Designing a minibinder against ferredoxin–NADP reductase

The surface covered by the binder was a patch of strands, loops and helical residues on ferredoxin–NADP reductase from Oenococcus oeni. All structures and binding effects described here were computed, not measured.

Target sequence: MDNEIFDIAIIGAGPAGLFAQFYAGLRELKTALIEATPRIGGQITALYPEKTILDVAGFLGISGRDLVNELKLQTDLVDSKTFLNSEVTNLKKIASHFEIEINHHASFLAKSVIIASGNGSFSPRKIDVPGSSEAEQSGMLTYLLPGLSEVADKDFAVVGGGNTAVDYAVELIDHDCHVSLIHRRDNFRAMESSVTKLKNSRRTNFLTPMKITGLSPKKEKLEIELQSVPDGAVKRVSVDRLIGGFGFTASSRTINQWEEFPEQFNQGFLTNEAQMTSIAGIFAIGDASIYPGKSDLIATAFGEAPTAINQAVNYFDPDRGGPQHSTSLNKKEVFKHDRIKSRYNS

Starting minibinder, 81 residues: SEKVTIRIEGDSPEALEKALYEILERALELGGEVFIEWEGNELTIEVEGLPKEALERIKELAEKIARETGVKVKIRIKEEK

The two are predicted to dock like this:
Amino acid sequence: MDNEIFDIAIIGAGPAGLFAQFYAGLRELKTALIEATPRIGGQITALYPEKTILDVAGFLGISGRDLVNELKLQTDLVDSKTFLNSEVTNLKKIASHFEIEINHHASFLAKSVIIASGNGSFSPRKIDVPGSSEAEQSGMLTYLLPGLSEVADKDFAVVGGGNTAVDYAVELIDHDCHVSLIHRRDNFRAMESSVTKLKNSRRTNFLTPMKITGLSPKKEKLEIELQSVPDGAVKRVSVDRLIGGFGFTASSRTINQWEEFPEQFNQGFLTNEAQMTSIAGIFAIGDASIYPGKSDLIATAFGEAPTAINQAVNYFDPDRGGPQHSTSLNKKEVFKHDRIKSRYNS
Amino acid sequence: SEKVTIRIEGDSPEALEKALYEILERALELGGEVFIEWEGNELTIEVEGLPKEALERIKELAEKIARETGVKVKIRIKEEK
Repeated sequence: MDNEIFDIAIIGAGPAGLFAQFYAGLRELKTALIEATPRIGGQITALYPEKTILDVAGFLGISGRDLVNELKLQTDLVDSKTFLNSEVTNLKKIASHFEIEINHHASFLAKSVIIASGNGSFSPRKIDVPGSSEAEQSGMLTYLLPGLSEVADKDFAVVGGGNTAVDYAVELIDHDCHVSLIHRRDNFRAMESSVTKLKNSRRTNFLTPMKITGLSPKKEKLEIELQSVPDGAVKRVSVDRLIGGFGFTASSRTINQWEEFPEQFNQGFLTNEAQMTSIAGIFAIGDASIYPGKSDLIATAFGEAPTAINQAVNYFDPDRGGPQHSTSLNKKEVFKHDRIKSRYNS
Repeated sequence: SEKVTIRIEGDSPEALEKALYEILERALELGGEVFIEWEGNELTIEVEGLPKEALERIKELAEKIARETGVKVKIRIKEEK
């Protein structure tokens, strides 16, 4: 993300966000699609993968999974960037741009923002011990895997006993890290093959049964104070990073933590007919938006996405001109897709 | 200020995933806040921020899912005084 300025940052990879990403690509805009979870699809993938949806135009019934797959095929036709495992933790206006903070320490710039995260959000469950706020602020305590390109030989601690913690530990070992796995019980409740892989690795150190009682960020390392669960004995370890793997909190309410936080009504961001919020350059679509006469339907969100994209362009680049019909797009890129080639070659 | 804790245990990851999604959907529709932790074949779901009537509806849904899928469900509602 270094020195890169996006035209549009799209927050949330549900159906609304995916379609906005595709449409922005048709406008040849530089976009970032940002999703807090490990996968696209939003609530549909999380809640309704097998449910048949009857009210999406162009389909005589489609499962939630298949709908998300079709939207992904559309996004594959355009050149865009998707950032998974990336929670937007702050939004700040800086000159004519917005700074989007990811996971409390990474950031990038965008000329405009589209909020497409629905009326709920997913965030990791956080540890609350002495020093945890300071450790998180320093970047030494996180709740999602870091970028893995430069982590070899780093010392990580992972805390938790379920699938999330074990999956994090396996991924880190696969990238040549050393991992101390901390859990309050000797047994892990995760996929047996993954636990066996960790037990067979010389890069894994099991610190069980133990609980974290304090965190102290030092200049280069994080000191973790541990307490043995059976007898209370205290132990200290020093690592480069600690990752919490306690699962996730899902909330129906938008978190009021952003510096640029648009006006809300009934858990939605108030928008005008341009899908613009109370903050110029910030737009909302899908279940994240509310306005008189709004229907919270996927079909409605699909209409809102082009409006928001085109009005964002008018906001940051009014000389660019109006929207083009899809028939004016580069057919060479569209026809590279096997599904479309089959339809036109027959 | 009341919360319901639902522990779901079963040998089928697909059944546990379906139970999670149904309970989460209902809790979010009602405006609740949901904590989710998955440990092997055991799923813990805590729902808070809902009135007692809504928490009882969540409990009833969890019991229905247990009858339909065969997963084992243990439910506790905790009242704050």

Each candidate was made from the best design so far, called the current lead, which at first was the starting design.

Candidate 1. Phe35Tyr and Glu39Asp changed the binder's second strand. The starting design had no reliable placement on the target, so neither old residue had assignable contacts. The pair had no effect on predicted binding. Adding a hydroxyl and shortening an acidic side chain left the binder unplaced, and both changes were dropped.

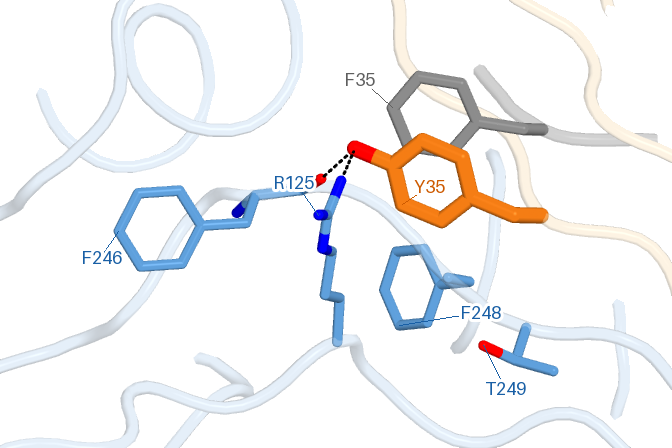
Phe35Tyr, with the old side chain in gray, the new one in orange, and target Arg125, Phe246, Phe248 and Thr249 in blue. Only one of the repeated predictions is pictured each time, with dashes for its possible hydrogen bonds; the text follows the consensus of the predictions, so the two can differ.

Candidate 2. Glu29Tyr, in the first helix, was combined with Phe35Tyr, again with no known contacts for the old residues. Given these changes, the variant was expected to bind as poorly as the current lead. The extra aromatic ring brought no defined interface, and the starting design stayed.

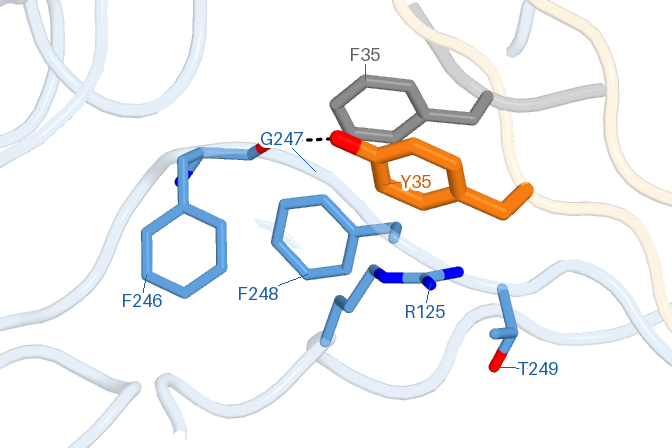
Phe35Tyr with target Arg125 and Phe246 through Thr249.

Candidate 3. Leu24Phe, made alongside Phe35Tyr, replaced a first-helix leucine whose partners were likewise unknown. With this pair, predicted binding came out as poor as for the current lead. The binder's position remained uncertain, and neither change was kept.

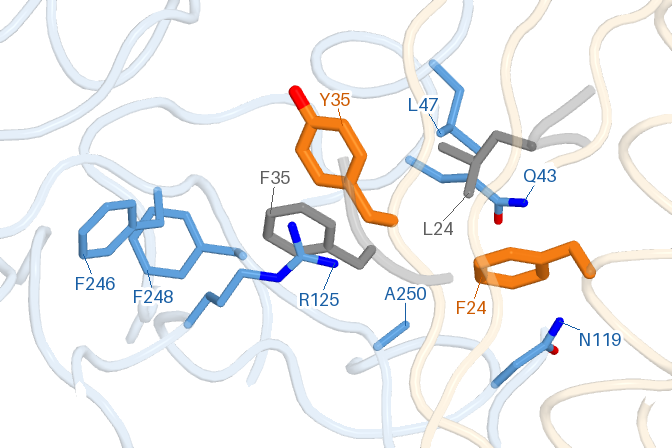
Leu24Phe and Phe35Tyr with target residues including Gln43, Leu47, Arg125 and Phe248.

Candidate 4. Leu28Trp put a bulky ring one turn farther along that helix, together with Phe35Tyr. Neither old residue had an established target partner. Bearing these substitutions, the binder was predicted to bind with unchanged, poor strength. It still found no settled position, and the pair was discarded.

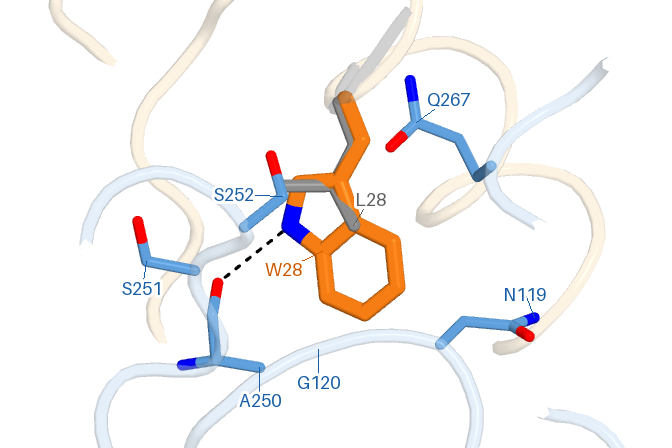
Leu28Trp, with the old binder laid onto the new pose, and target residues including Asn119, Ala250, Ser251 and Gln267.

Candidate 5. Thr44Trp, in the third strand, accompanied Phe35Tyr, once more with no prior contacts to compare. The variant's modelled grip neither tightened nor loosened, and its placement was still unreliable. It nevertheless became the current lead, so both changes were carried forward without evidence that either helped.

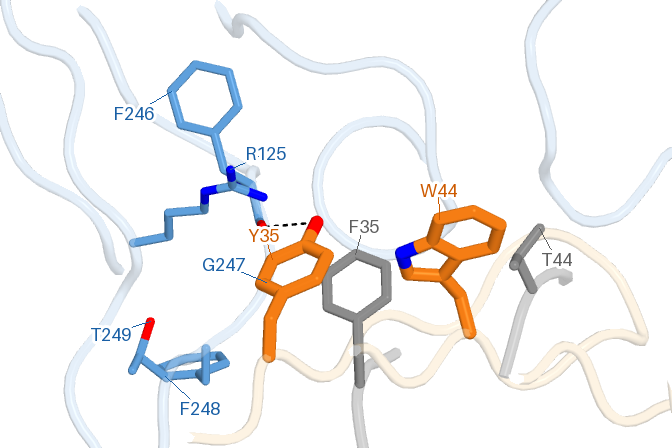
Phe35Tyr and Thr44Trp with target Arg125 and Phe246 through Thr249.

Candidate 6. Glu25Arg reversed a charge on the first helix, and Ile36Phe enlarged a hydrophobic side chain on the second strand. Neither old residue had defined contacts. Placed in the current lead, these changes shifted predicted binding favorably, and a definite interface appeared. Binder Phe36 lay against target Ala46, Leu47, Phe122 and Phe248, and its backbone hydrogen-bonded to that of Phe248. Binder Arg25 had no consistent partner. The ring probably filled this hydrophobic patch better than isoleucine and helped hold the strand in register, although the changes were not tested separately. Both were kept.

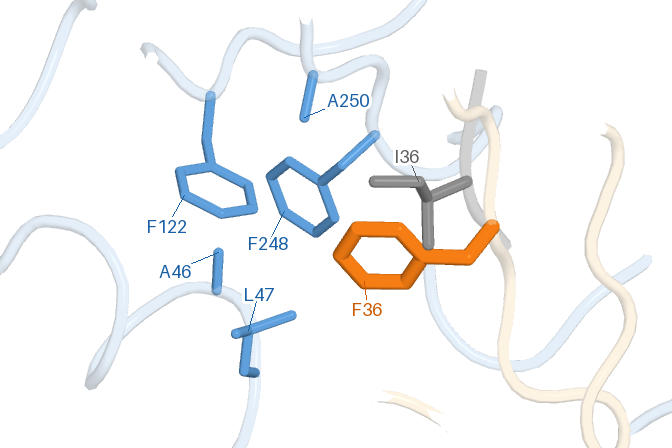
Ile36Phe with target Ala46, Leu47, Phe122, Phe248 and Ala250.

Candidate 7. Tyr21Ser removed a first-helix ring that only grazed target Gln43, while Phe36Ile removed the ring seated on the hydrophobic patch. Together they weakened predicted binding, and the binder lost its defined position. Loss of Phe36 was the likelier cause, given its contacts, but the serine may have contributed. The current lead stood.

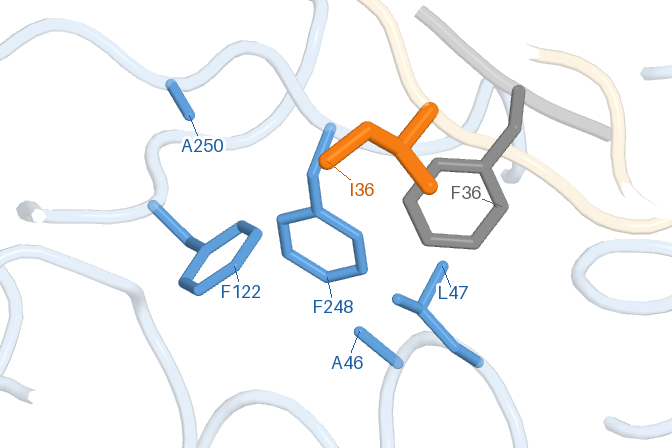
Phe36Ile with target Ala46, Leu47, Phe122, Phe248 and Ala250.

Candidate 8. Tyr21Trp enlarged the ring near target Gln43. Trp38Phe shrank a second-strand residue that rested on target Asn163 and shared a backbone hydrogen bond with it. Given these changes, the variant was expected to roughly equal the current lead. Trp21 reached target Gln43, Leu47 and Phe122, while Phe38 kept the Asn163 contacts and also met target Tyr48. Gains may have been offset by losses, including the hydrogen bond from binder Glu37 to target Thr164. The pair was not adopted.

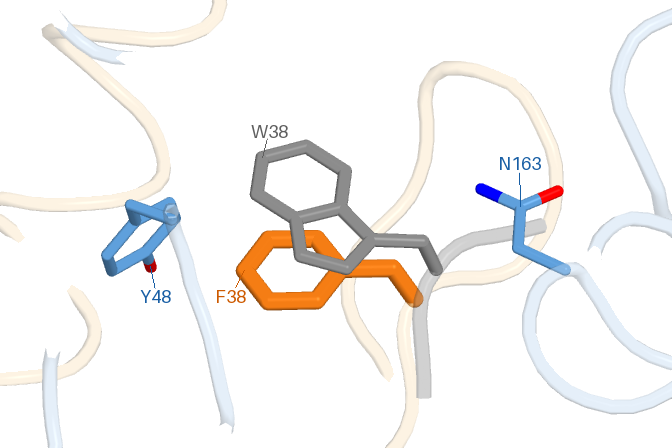
Trp38Phe with target Tyr48 and Asn163.

Candidate 9. Tyr21Trp and Trp38Phe were repeated with Arg25Trp, which replaced a helix residue lacking a steady target partner. With all three, computed binding came out about equal to that of the current lead. Trp25 touched target Gln267, Trp21 met target Ile44, Asn119 and Phe122, and Phe38 again lay against target Tyr48 and Asn163. Binder Glu37 again lost its bond to target Thr164. The added aromatic surface apparently just traded some contacts for others, and the candidate was set aside.

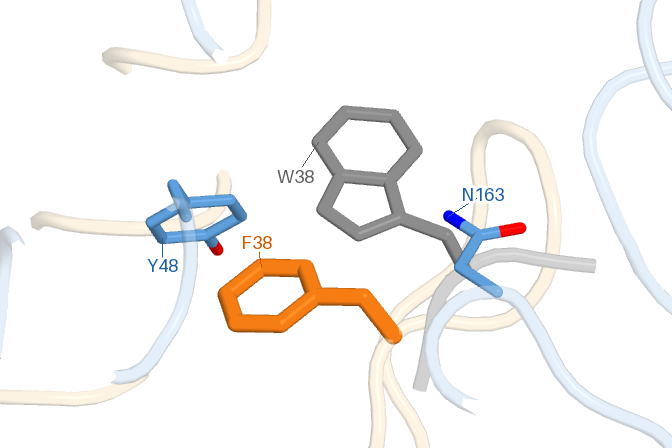
Trp38Phe with target Tyr48 and Asn163.

Candidate 10. Tyr21Trp was paired with Glu29Tyr on the same helix, where the glutamate had made a backbone hydrogen bond with target Gln267. Bearing these substitutions, the binder was predicted to bind with essentially unchanged strength. Trp21 contacted target Gln43, Asn119 and Phe122, but Tyr29 only brushed Gln267. New hydrogen bonds from the helix perhaps balanced losses such as the bond from binder Tyr35 to the backbone of target Phe246. Neither change was retained.

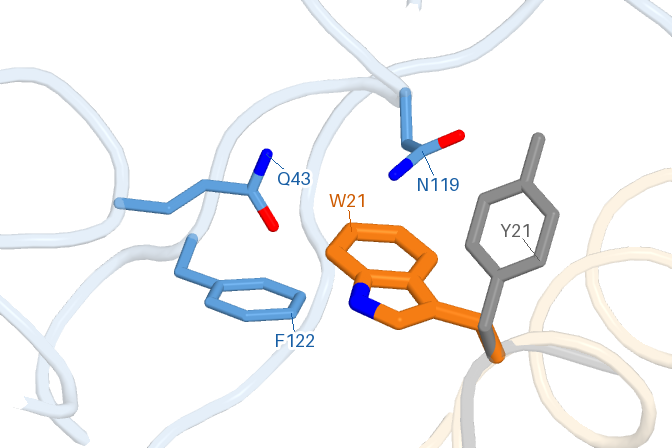
Tyr21Trp, with the old binder laid onto the new pose, and target Gln43, Asn119 and Phe122.

Candidate 11. Arg25Glu, Phe36Ile and Trp44Glu were made together. Of the old residues, only Phe36 had steadily touched the target, at the hydrophobic patch. The variant's modelled grip loosened greatly, and no reliable placement remained. This again suggested a need for a ring at position 36, although the added negative charges might also have disturbed the fold or its approach to the target. All three were rejected.

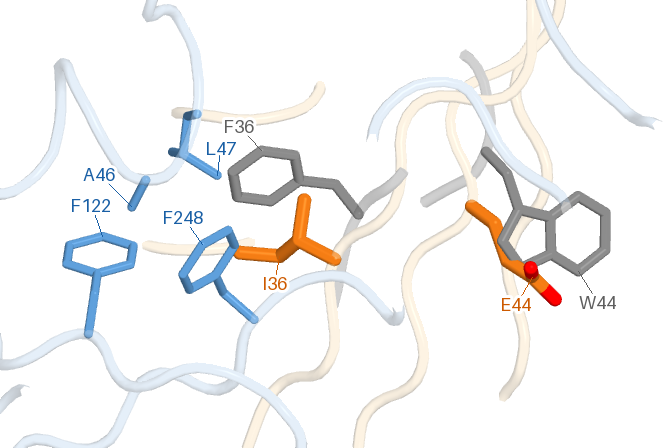
Phe36Ile and Trp44Glu with target Ala46, Leu47, Phe122 and Phe248.

Candidate 12. Phe36Trp and Trp38Phe swapped the rings that had contacted the target's hydrophobic patch and its Asn163, respectively. Placed in the current lead, the swap shifted predicted binding favorably. Trp36 no longer touched target Ala46, but it kept Leu47, Phe122 and Phe248, including the backbone bond, and extended to Thr249 and Ala250. Phe38 preserved the contacts with target Asn163. The broader indole probably covered the patch and adjoining strand more fully. Both changes were carried forward.

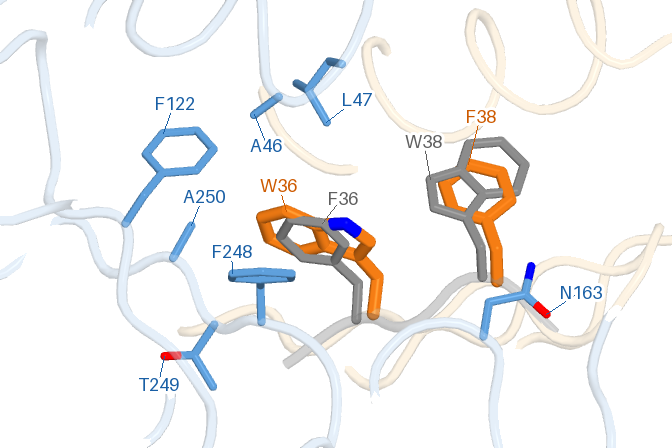
Phe36Trp and Trp38Phe with target Ala46, Leu47, Phe122, Asn163 and Phe248 through Ala250.

Candidate 13. Trp36Phe alone replaced the indole that spanned target Leu47, Phe122 and Phe248 through Ala250. The change weakened predicted binding. The smaller ring lost target Thr249 and Ala250, and a salt bridge from binder Arg25 to target Asp296 also disappeared. New contacts with target Tyr48 evidently did not compensate. Because Phe38 stayed in place, this comparison isolated the benefit of Trp36, which was retained.

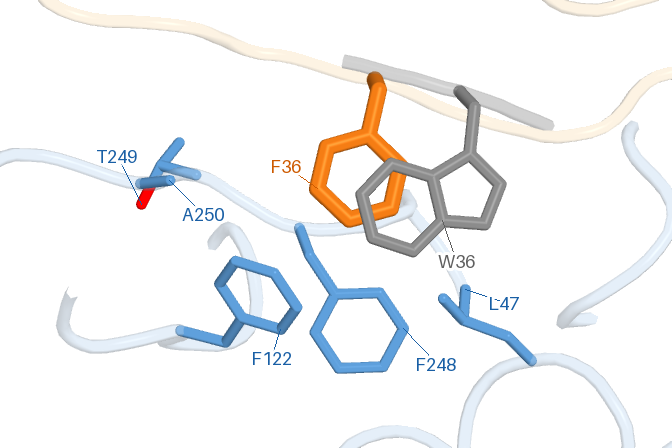
Trp36Phe with target Leu47, Phe122 and Phe248 through Ala250.

Candidate 14. Leu20Val shortened a first-helix residue that had no persistent contact with the target. Given this change, the variant was expected to fall far short of the current lead, and it could no longer be placed reliably. Interface contacts did not explain this. Valine is smaller and less suited to helices, so it may have disturbed the binder's own packing. Leu20 was kept.

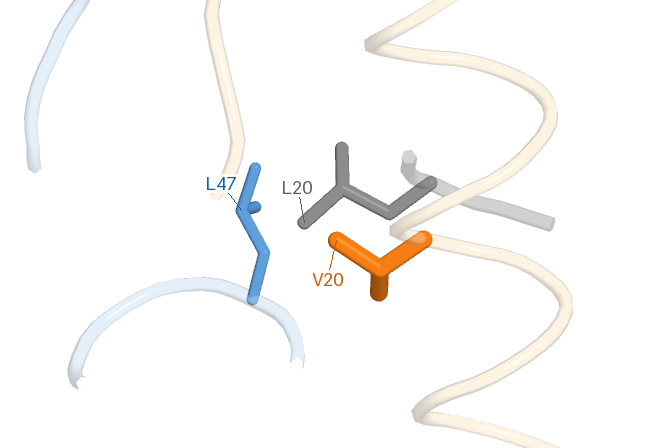
Leu20Val with target Leu47.

The best design overall was candidate 12, which differed from the start by Glu25Arg, Phe35Tyr, Ile36Trp, Trp38Phe and Thr44Trp. Its predicted binding was far better than the start's, although the modelled interface was still weak.

Final sequence: SEKVTIRIEGDSPEALEKALYEILRRALELGGEVYWEFEGNELWIEVEGLPKEALERIKELAEKIARETGVKVKIRIKEEK

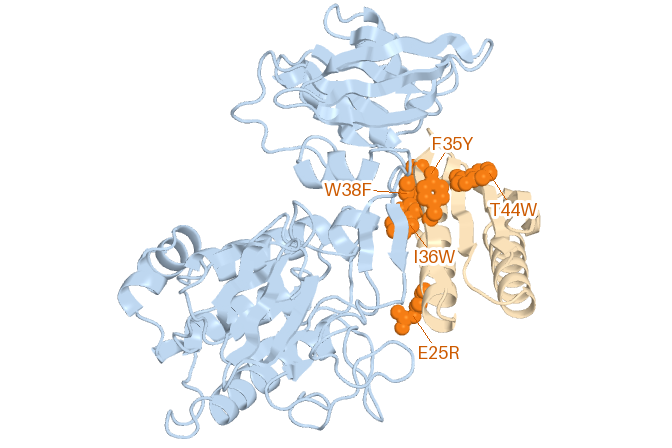
The final complex, with the target pale blue, the binder pale orange, and side chains differing from the start as orange spheres.

Taken together, the predictions favored a binder whose second strand made backbone hydrogen bonds from positions 34, 36 and 38 to target Ala250, Phe248 and Asn163, respectively. The clearest preference was for a large aromatic side chain at position 36, with tryptophan ahead of phenylalanine. Position 38 accepted either ring. Nearby, binder Tyr35 and Glu37 hydrogen-bonded to target Phe246 and Thr164, and binder Leu24 and Leu28 covered target Phe122 and Ala250. Binder Arg25, Glu33 and Glu39 formed salt bridges with target Asp296, Arg253 and Arg189, respectively, though none of these supporting contacts was tested alone. Extra aromatic bulk on the helix brought no net gain in the combinations tried. The predictions disfavored variants that returned position 36 to isoleucine, and they strongly disfavored valine in place of Leu20, even though that leucine had no steady contact with the target.